# Designing a minibinder for a sponge HIRAN domain

How does a small helical protein hold a surface where oily patches lie among charged side chains? It must cover the patches without crowding them or burying an unpaired charge. Here the surface belongs to a HIRAN domain-containing protein from Amphimedon queenslandica, and the binder has 94 residues.

Target: MATSASSSTMSEFSVQSYIRGYHAYMHMWEPFVGEQIQLKKEPDNPHDRFSVAVEKNGLIVGHIPYNLAPTVSAFLSRPRNSGVAEVTGSKVNRGAGYGLEIPCTYKFYGPKPYIDKLKTIFSNLNCDGVL

Starting binder: MEEDEEFKKKLKKLKKEVKVAAELLAKKFPDVDKEELFEFVFGPLIGELNISLEEFKKTGLKLSEEELKEFAEKHKEKYKDIVEFYDMMTSEED

A model of the two together, with the target as the first chain:
Amino acid sequence: MATSASSSTMSEFSVQSYIRGYHAYMHMWEPFVGEQIQLKKEPDNPHDRFSVAVEKNGLIVGHIPYNLAPTVSAFLSRPRNSGVAEVTGSKVNRGAGYGLEIPCTYKFYGPKPYIDKLKTIFSNLNCDGVL
Amino acid sequence: MEEDEEFKKKLKKLKKEVKVAAELLAKKFPDVDKEELFEFVFGPLIGELNISLEEFKKTGLKLSEEELKEFAEKHKEKYKDIVEFYDMMTSEED
């Protein structure tokens, strides 16, 4: 345990989910499986202070689901923490009023203590997991 | 209809959980805006209800300060992980 190189003890955690709002951005972006897109907090978003955008080349192309956003926004508050959305399939409409979504894996990176805590919180959200 | 009954059950459960979580967070973070703490707790559950945050607020889910304090004292451990997570992610760190 204490033998790991502490500054190089970066860890990773992933969860399967969806990128929301694609119908508003389909003119600007055609996702492909394996594509990784940056996650970026939107603390100044007047509709949701915890909003987390999916951002490609400085342009917003979607958003993380509401039920994950507060947790991910808080996690991304740490400078060494980061995340990406990795596309896992073609656009879908799940019929739940979310419009078009892109299936993805959200991948989170950071020092192990922060990733371990994130894992614990996501296990508490398990019933809401794969929105 | 059955959707109305399901919604009422989920809302009642959510209101109970919000009382506990909000009071634990308010005690830990007395300087943080109560509305921000409310949204932090409620955000994960709003998606499950498939309603907007504004619509949810209009359902009349108001919590008195007395109700918040009472439930927080009884349910501290239930939301300990949430409080620790928030503190860990938002604290100043060297």
């Amino acid at each position: 345990m204490a033998t790991s190189a502490s500054s190089s003890t970066m860890s990773e955690f992933s969860v399967q989910s969806y990128i929301r709002g694609y119908h508003a951005y389909m003119h600007m972006w055609e996702p492909f499986v394996g594509e990784q897109i940056q996650l970026k907090k939107e603390p100044d978003n007047p509709h949701d202070r915890f909003s987390v955008a999916v951002e490609k080349n400085g342009l917003i192309v979607g958003h993380i689901p509401y039920n994950l956003a507060p947790t991910v926004s808080a996690f991304l508050s740490r400078p060494r923490n980061s995340g990406v959305a990795e596309v896992t399939g073609s656009k879908v409409n799940r019929g739940a009023g979310y419009g078009l979504e892109i299936p993805c894996t959200y991948k989170f990176y950071g020092p192990k203590p922060y990733i371990d805590k994130l894992k614990t919180i996501f296990s508490n959200l398990n019933c809401d997991g794969v929105l | 209809m059955e959707e109305d009954e399901e919604f009422k059950k989920k809302l009642k459960k959510l209101k109970k959980e919000v009382k506990v979580a909000a009071e634990l967070l308010a005690k830990k973070f007395p300087d943080v805006d109560k509305e921000e703490l409310f949204e932090f707790v409620f955000g994960p559950l709003i998606g499950e209800l498939n309603i907007s945050l504004e619509e949810f607020k209009k359902t009349g889910l108001k919590l008195s300060e007395e109700e918040l304090k009472e439930f927080a004292e009884k349910h501290k451990e239930k939301y300990k992980d949430i409080v620790e997570f928030y503190d860990m992610m938002t604290s100043e760190e060297d």

All structures and binding outcomes here are computed, and none is measured. Each variant is compared with the incumbent, the best design so far. Swaps are always in the binder, and target residues are marked as such.

## F40D+M88R+S91F

Q: F40 rests on target F50 and P70, M88 on target P113, Y114 and K117, and S91's backbone hydrogen-bonds to target R78. Which way do these swaps move predicted binding?

A: Downward, with no reliable placement on the target. Putting charges on two hydrophobic contacts is a plausible cause.

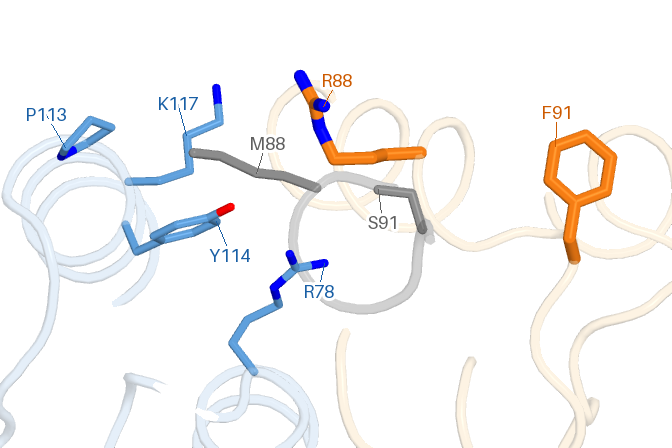
M88R and S91F, overlaid on the incumbent's pose, near target R78, P113, Y114 and K117, with old side chains gray, new ones orange and target residues blue. In every panel, a dashed line is a polar contact in that particular model; some don't hold up in repeat predictions, and the text doesn't count them.

## D33S+E48Y+M89R+E93H

Q: D33 grazes target R49, E48 meets the like-charged target D128, M89 covers target A74, F75 and Y114, and E93 brushes target R78 and Y114. Is the change predicted to be neutral?

A: No, it is detrimental, and the pose is uncertain. Arginine may suit M89's nonpolar patch poorly.

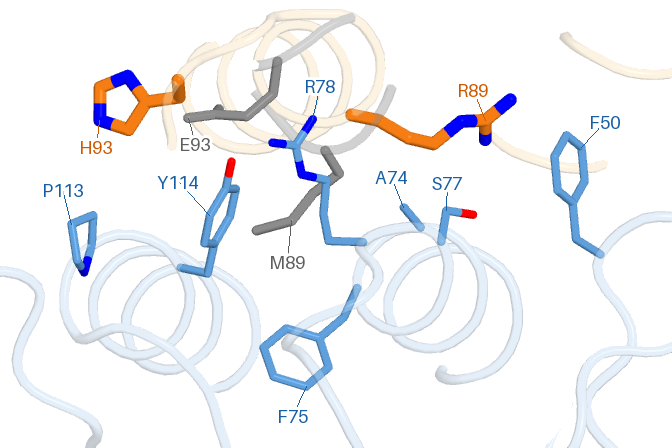
M89R and E93H with target A74, F75, R78 and Y114.

## L45A+M89W+E92D

Q: L45 skims target D128, M89 occupies its nonpolar patch, and E92 skims target R78. Does the modelled grip weaken or strengthen?

A: It weakens, leaving no dependable pose. Tryptophan may be too bulky where flexible methionine fits.

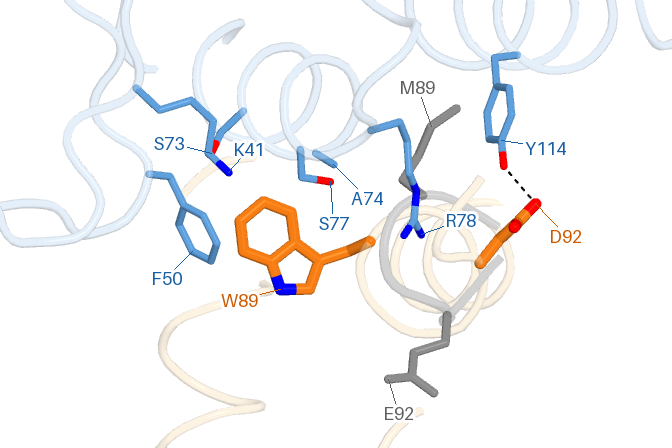
M89W and E92D with target A74, S77, R78 and Y114.

## D33K+E39K+E93D

Q: E39 forms a salt bridge with target R49, while D33 and E93 are peripheral. Where does predicted binding go?

A: It stays about level, and the incumbent remains. Reversing E39's charge should break the bridge, so the bridge may be dispensable, but an uncertain pose leaves that in doubt.

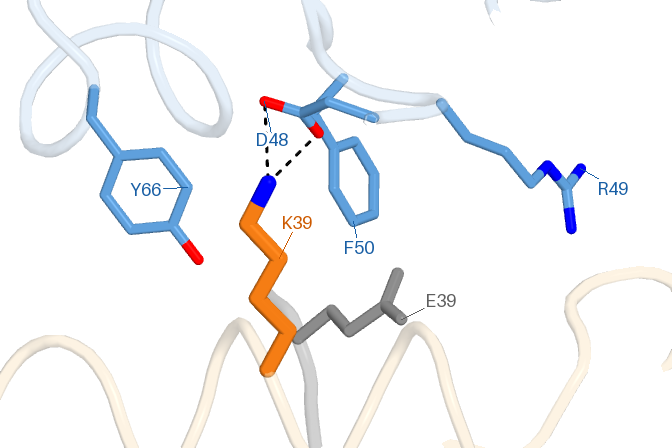
E39K with target D48, R49, F50 and Y66.

## E39K+E48L+D81H+F85L

Q: E39 pairs with target R49, E48 adjoins target D128, and D81 grazes target K117, T120, I121 and N124. F85 nestles among target T71, A74, F75, K117, L118 and I121. Is the computed effect neutral?

A: No, it is harmful, and the binder cannot be placed reliably. Leucine may underfill the space that F85's ring occupies.

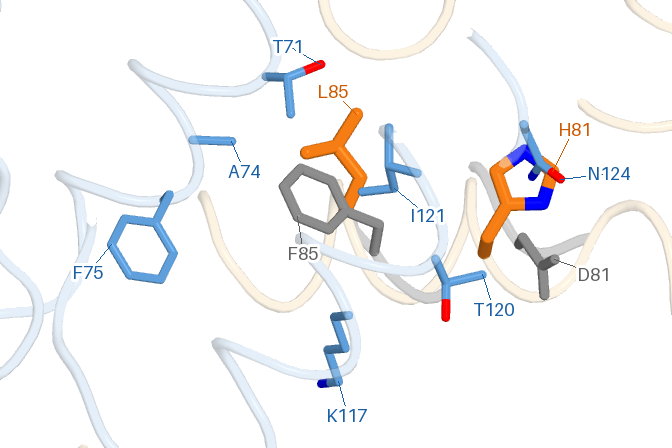
F85L and D81H with target T71, A74, F75, K117, I121 and N124.

## P44L+E48D+N50G+Y86F

Q: P44 touches target L125, E48 sits against target D128, N50 brushes target A96 and Y98, and Y86 has no lasting contact. What happens to the predicted grip?

A: It strengthens greatly, making this the incumbent. The pose shifts: L44 keeps target L125, binder D48 forms a salt bridge with target R20 and touches target N67, and F42 reaches target Y66. G50 and F86 make no lasting contact. Removing proline may steady helix 2, and trading repulsion for attraction may help, but no swap is isolated.

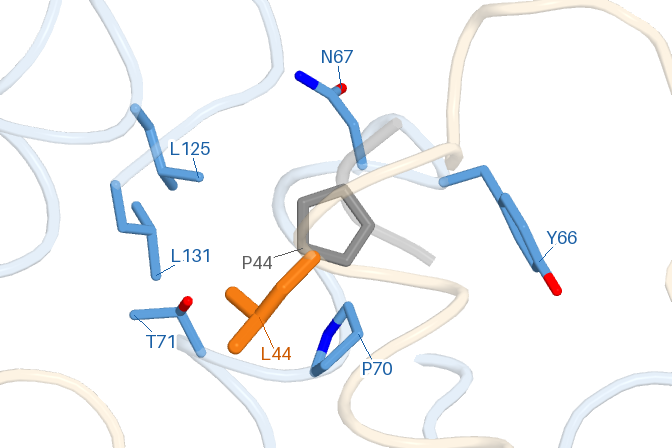
P44L with target Y66, N67, P70, T71 and L125.

## F40N+G47K+D48W

Q: F40 covers target F50 and P70, G47 skims target Y66 and N67, and binder D48 pairs with target R20. Which way does modelled binding move?

A: Sharply downward, with no trustworthy pose. Losing both an aromatic contact and a salt bridge could explain it.

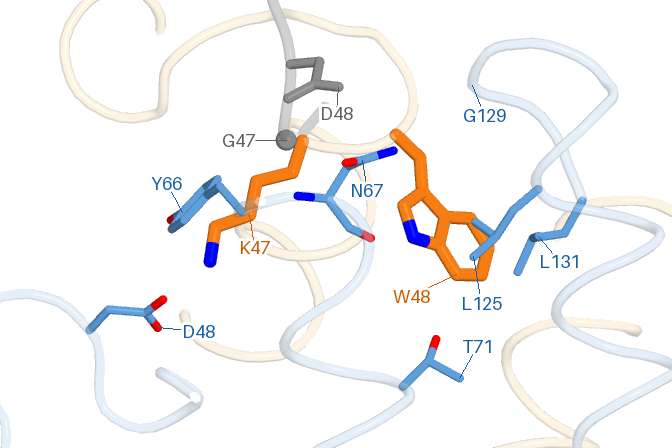
D48W and G47K, overlaid on the incumbent's pose, near target Y66, N67, T71 and L125.

## E92K

Q: E92, in the binder's tail, only grazes target R78. Is reversing its charge predicted to be neutral?

A: No, it is beneficial, and K92 carries forward. Lysine still only grazes target R78. Elsewhere, I46 gains target Y66 and N67, while binder D48 leaves target N67. Local contacts do not explain why a positive charge near arginine helps.

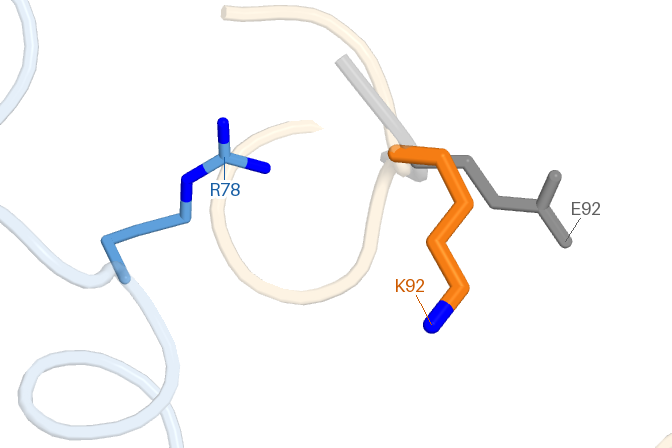
E92K beside target R78.

## L44S+F85R+M89Q+K92Y

Q: L44 now touches target T71 and L125, F85 and M89 cover the patch around target A74, and K92 skims target R78. Is the expected grip weaker or stronger?

A: Much weaker, and the pose is unresolved. Polar replacements probably cannot reproduce the hydrophobic burial at 44, 85 and 89.

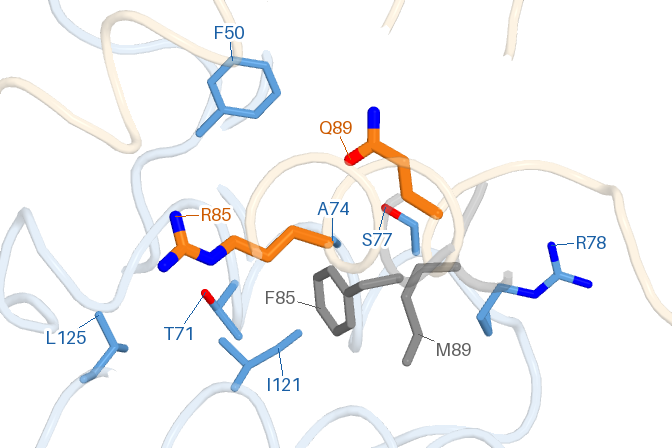
F85R and M89Q with target T71, A74, S77 and I121.

## G47L+M89F+E93S

Q: G47 brushes target N67, M89 contacts target A74, F75, Y114 and K117, and E93's backbone now hydrogen-bonds to target R78. Where does computed binding head?

A: Steeply down, without a reliable pose. A rigid ring at 89 may fit badly, as suspected for tryptophan, or leucine may crowd position 47.

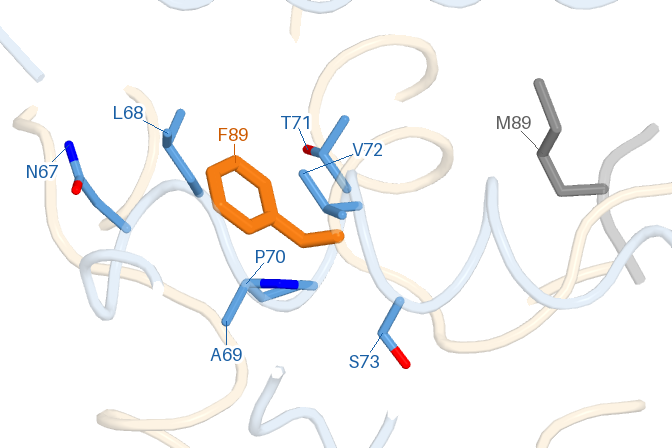
M89F, overlaid on the incumbent's pose, with target N67, P70, T71 and S73.

## G43A

Q: G43, in helix 2, lightly touches target Y66, N67 and P70. Is one added methyl group neutral in the prediction?

A: No, it is detrimental. A43 presses against target Y66 and P70, and binder E36, D48 and D81 gain contacts with target F50, N67 and T120, respectively. But I46 loses target Y66 and N67. Although alanine usually favors helices, glycine may let this one lie closer.

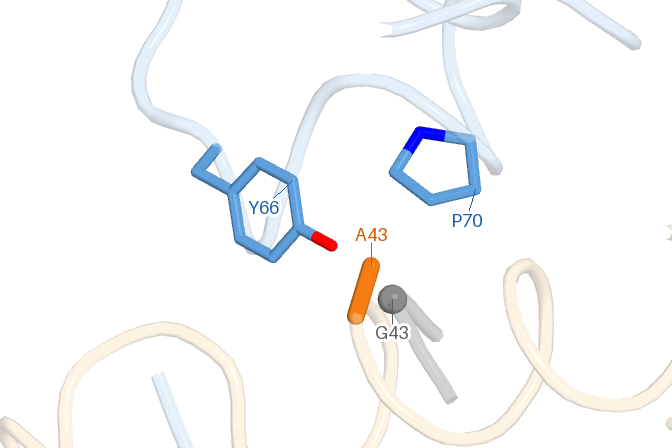
G43A with target Y66 and P70.

## V20A+M88L+K92E

Q: V20 has no lasting target contact, M88 lies on target P113, Y114 and K117, and K92 grazes target R78. Does the modelled hold loosen or tighten?

A: It loosens greatly. L88 loses target P113, E36 loses its bridge to target R49, and I46 leaves target Y66 and N67, although E92's backbone bonds to target R78. Undoing E92K probably contributes, and V20A may loosen the binder's own fold.

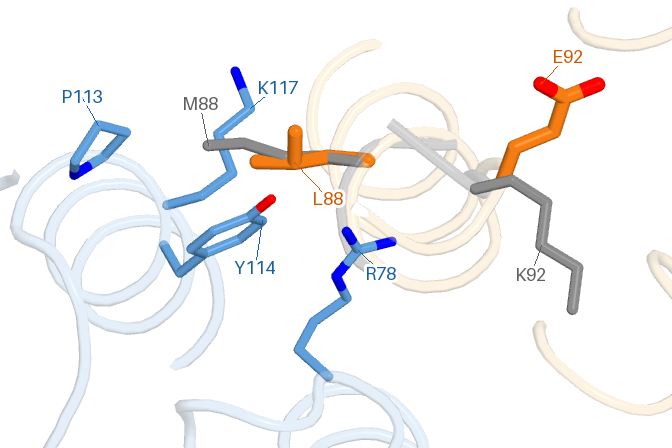
M88L and K92E with target R78, P113, Y114 and K117.

## F85M+S91F+D94K

Q: F85 sits between target T71, A74, K117, L118 and I121, S91's backbone bonds to target R78, and D94 brushes target R78 and Y114. Which way does predicted binding shift?

A: Far downward, and placement is uncertain. Methionine is hydrophobic but may be a poor substitute for a broad, flat ring.

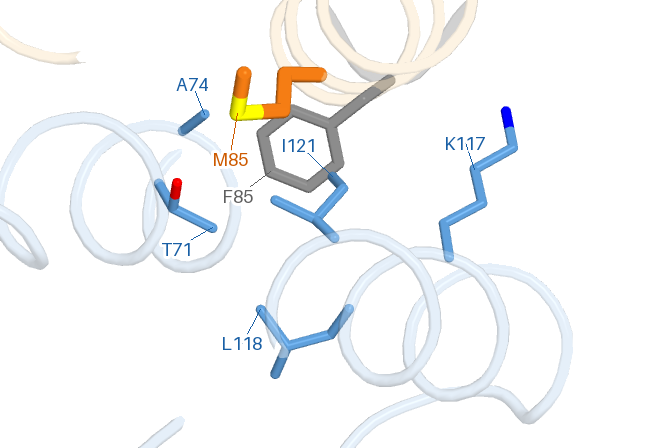
F85M with target T71, A74, K117, L118 and I121.

## F40W+F42L+K92E+E93K

Q: F40 meets target F50 and P70, F42 meets target Y66, K92 skims target R78, and E93's backbone bonds to that arginine. Is the computed change neutral?

A: No, it is strongly detrimental. The pose shifts, W40 keeps only target P70, and L42 and K93 lack lasting contact. E39's salt bridge and I46's contacts also disappear. Helix 2 seems to fit the original rings better, though K92E again confounds the comparison.

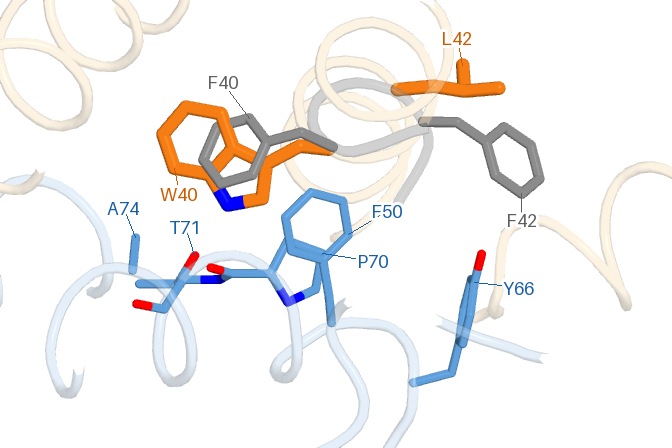
F40W and F42L with target F50, Y66 and P70.

## E39D+I46N+F85M+M89E

Q: E39 pairs with target R49, I46 leans on target Y66 and N67, and F85 and M89 flank target A74. Does the predicted grip slacken or firm up?

A: It slackens badly, with no credible pose. Hydrophobic contacts probably suffer on helices 2 and 4 together.

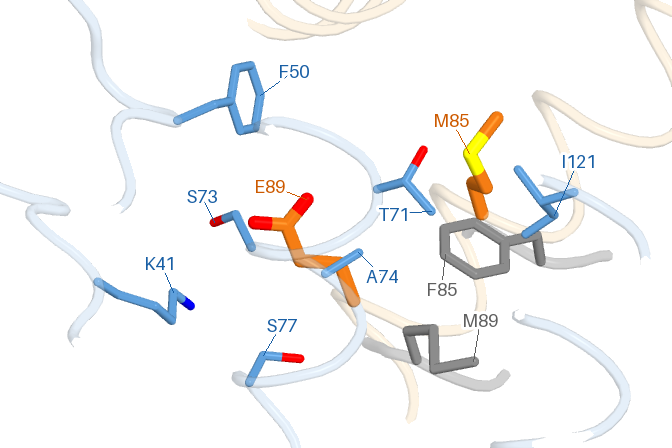
F85M and M89E with target T71, A74, S77 and I121.

## F40V+I46L+F85L+D94L

Q: F40 covers target F50 and P70, I46 touches target Y66 and N67, F85 adjoins target L118 and I121, and D94 grazes target R78 and Y114. What direction does modelled binding take?

A: Sharply downward, and the pose is doubtful. All the replacements are hydrophobic, which suggests that size and shape matter too.

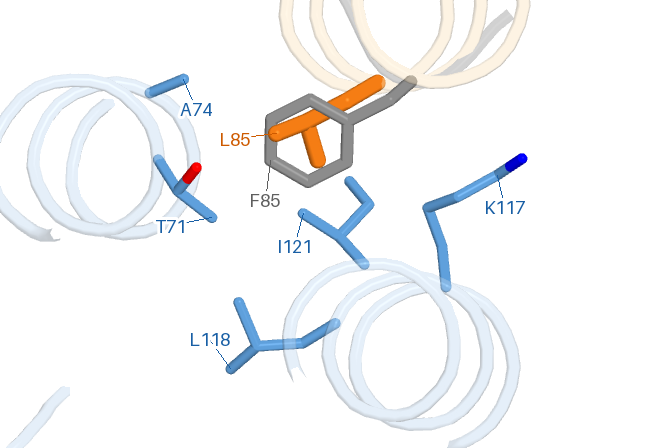
F85L with target T71, A74, K117, L118 and I121.

## F29N+M88L+K92E+E93D

Q: F29 has no lasting target contact, M88 rests on target P113, Y114 and K117, and K92 and E93 lie by target R78. Is the expected effect neutral?

A: No, it is very harmful. L88 loses target P113, M89 loses target K117, and E92 and D93 drift free. I46 again leaves target Y66 and N67, as in every variant restoring E92. F29N may also disturb the fold.

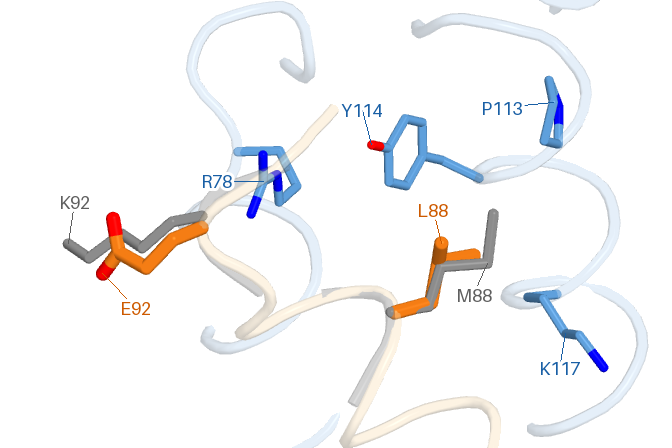
M88L and K92E with target R78, P113, Y114 and K117.

## E2I+L45F+M88L

Q: E2 makes no lasting contact, L45 only grazes target L125, and M88 touches target P113, Y114 and K117. Does the predicted grip weaken or strengthen?

A: It strengthens greatly, and all three swaps carry forward. F45 settles against target L125, L88 keeps target Y114 and K117, and I2 stays off the interface. E36 gains target F50 and K78 gains target N124, though M89 loses target K117 and E17 nears the like-charged target D128. Fuller coverage of target L125 is a plausible, unisolated cause. M88L is evidently tolerable here, so its earlier companions may explain those losses.

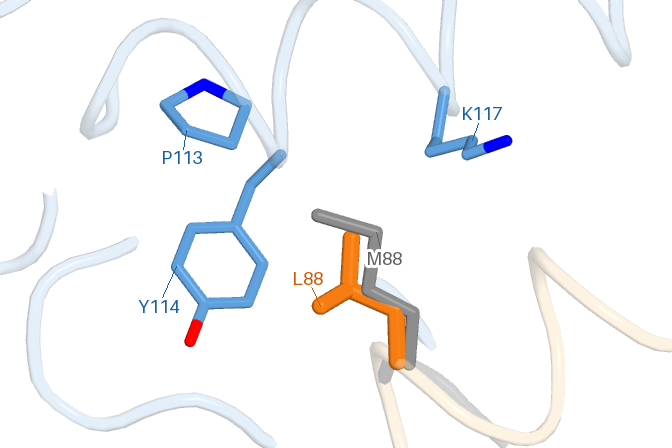
M88L with target P113, Y114 and K117.

## What this target wants from a binder

The best design carries E2I+P44L+L45F+E48D+N50G+Y86F+M88L+E92K. It is predicted to bind far better than the start, with a confidently modelled interface.

Final binder: MIEDEEFKKKLKKLKKEVKVAAELLAKKFPDVDKEELFEFVFGLFIGDLGISLEEFKKTGLKLSEEELKEFAEKHKEKYKDIVEFFDLMTSKED

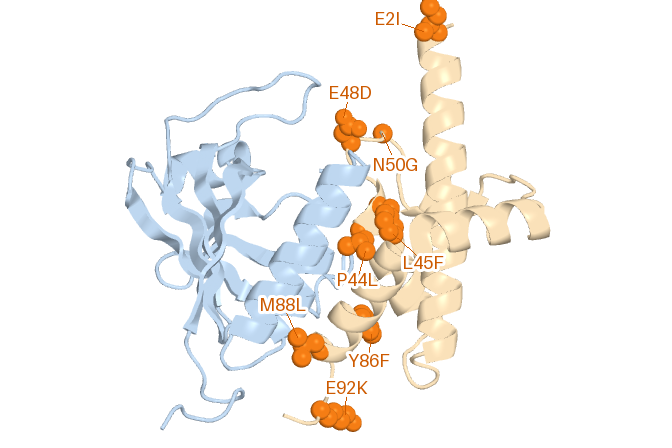
The final complex, with the target pale blue, the binder pale orange and side chains changed from the start as orange spheres.

The predictions favor hydrophobic contacts from two helices. On helix 4, they favor phenylalanine at 85 against target T71, A74, K117, L118 and I121, flexible methionine at 89 against target A74, F75 and Y114, and leucine or methionine at 88. On helix 2, they favor F40 against target F50 and P70, F42 and I46 against target Y66, L44 and F45 against target L125, and glycine at 43.

Polar contacts line the rim. In the final model, binder E36 and E39 pair with target R49, K78 with target D128, E84 with target K117, and D94 with target R78. D81 hydrogen-bonds to target N124, and S91's backbone to target R78. Lysine is favored over glutamate at 92, for reasons the contacts leave unclear.

The predictions discourage polar or charged residues on the hydrophobic patches, replacing the rings at 40 and 85, aromatic bulk at 89, and alanine at 43. Only G43A and E92K are tested alone, so the other preferences are inferences from combined swaps.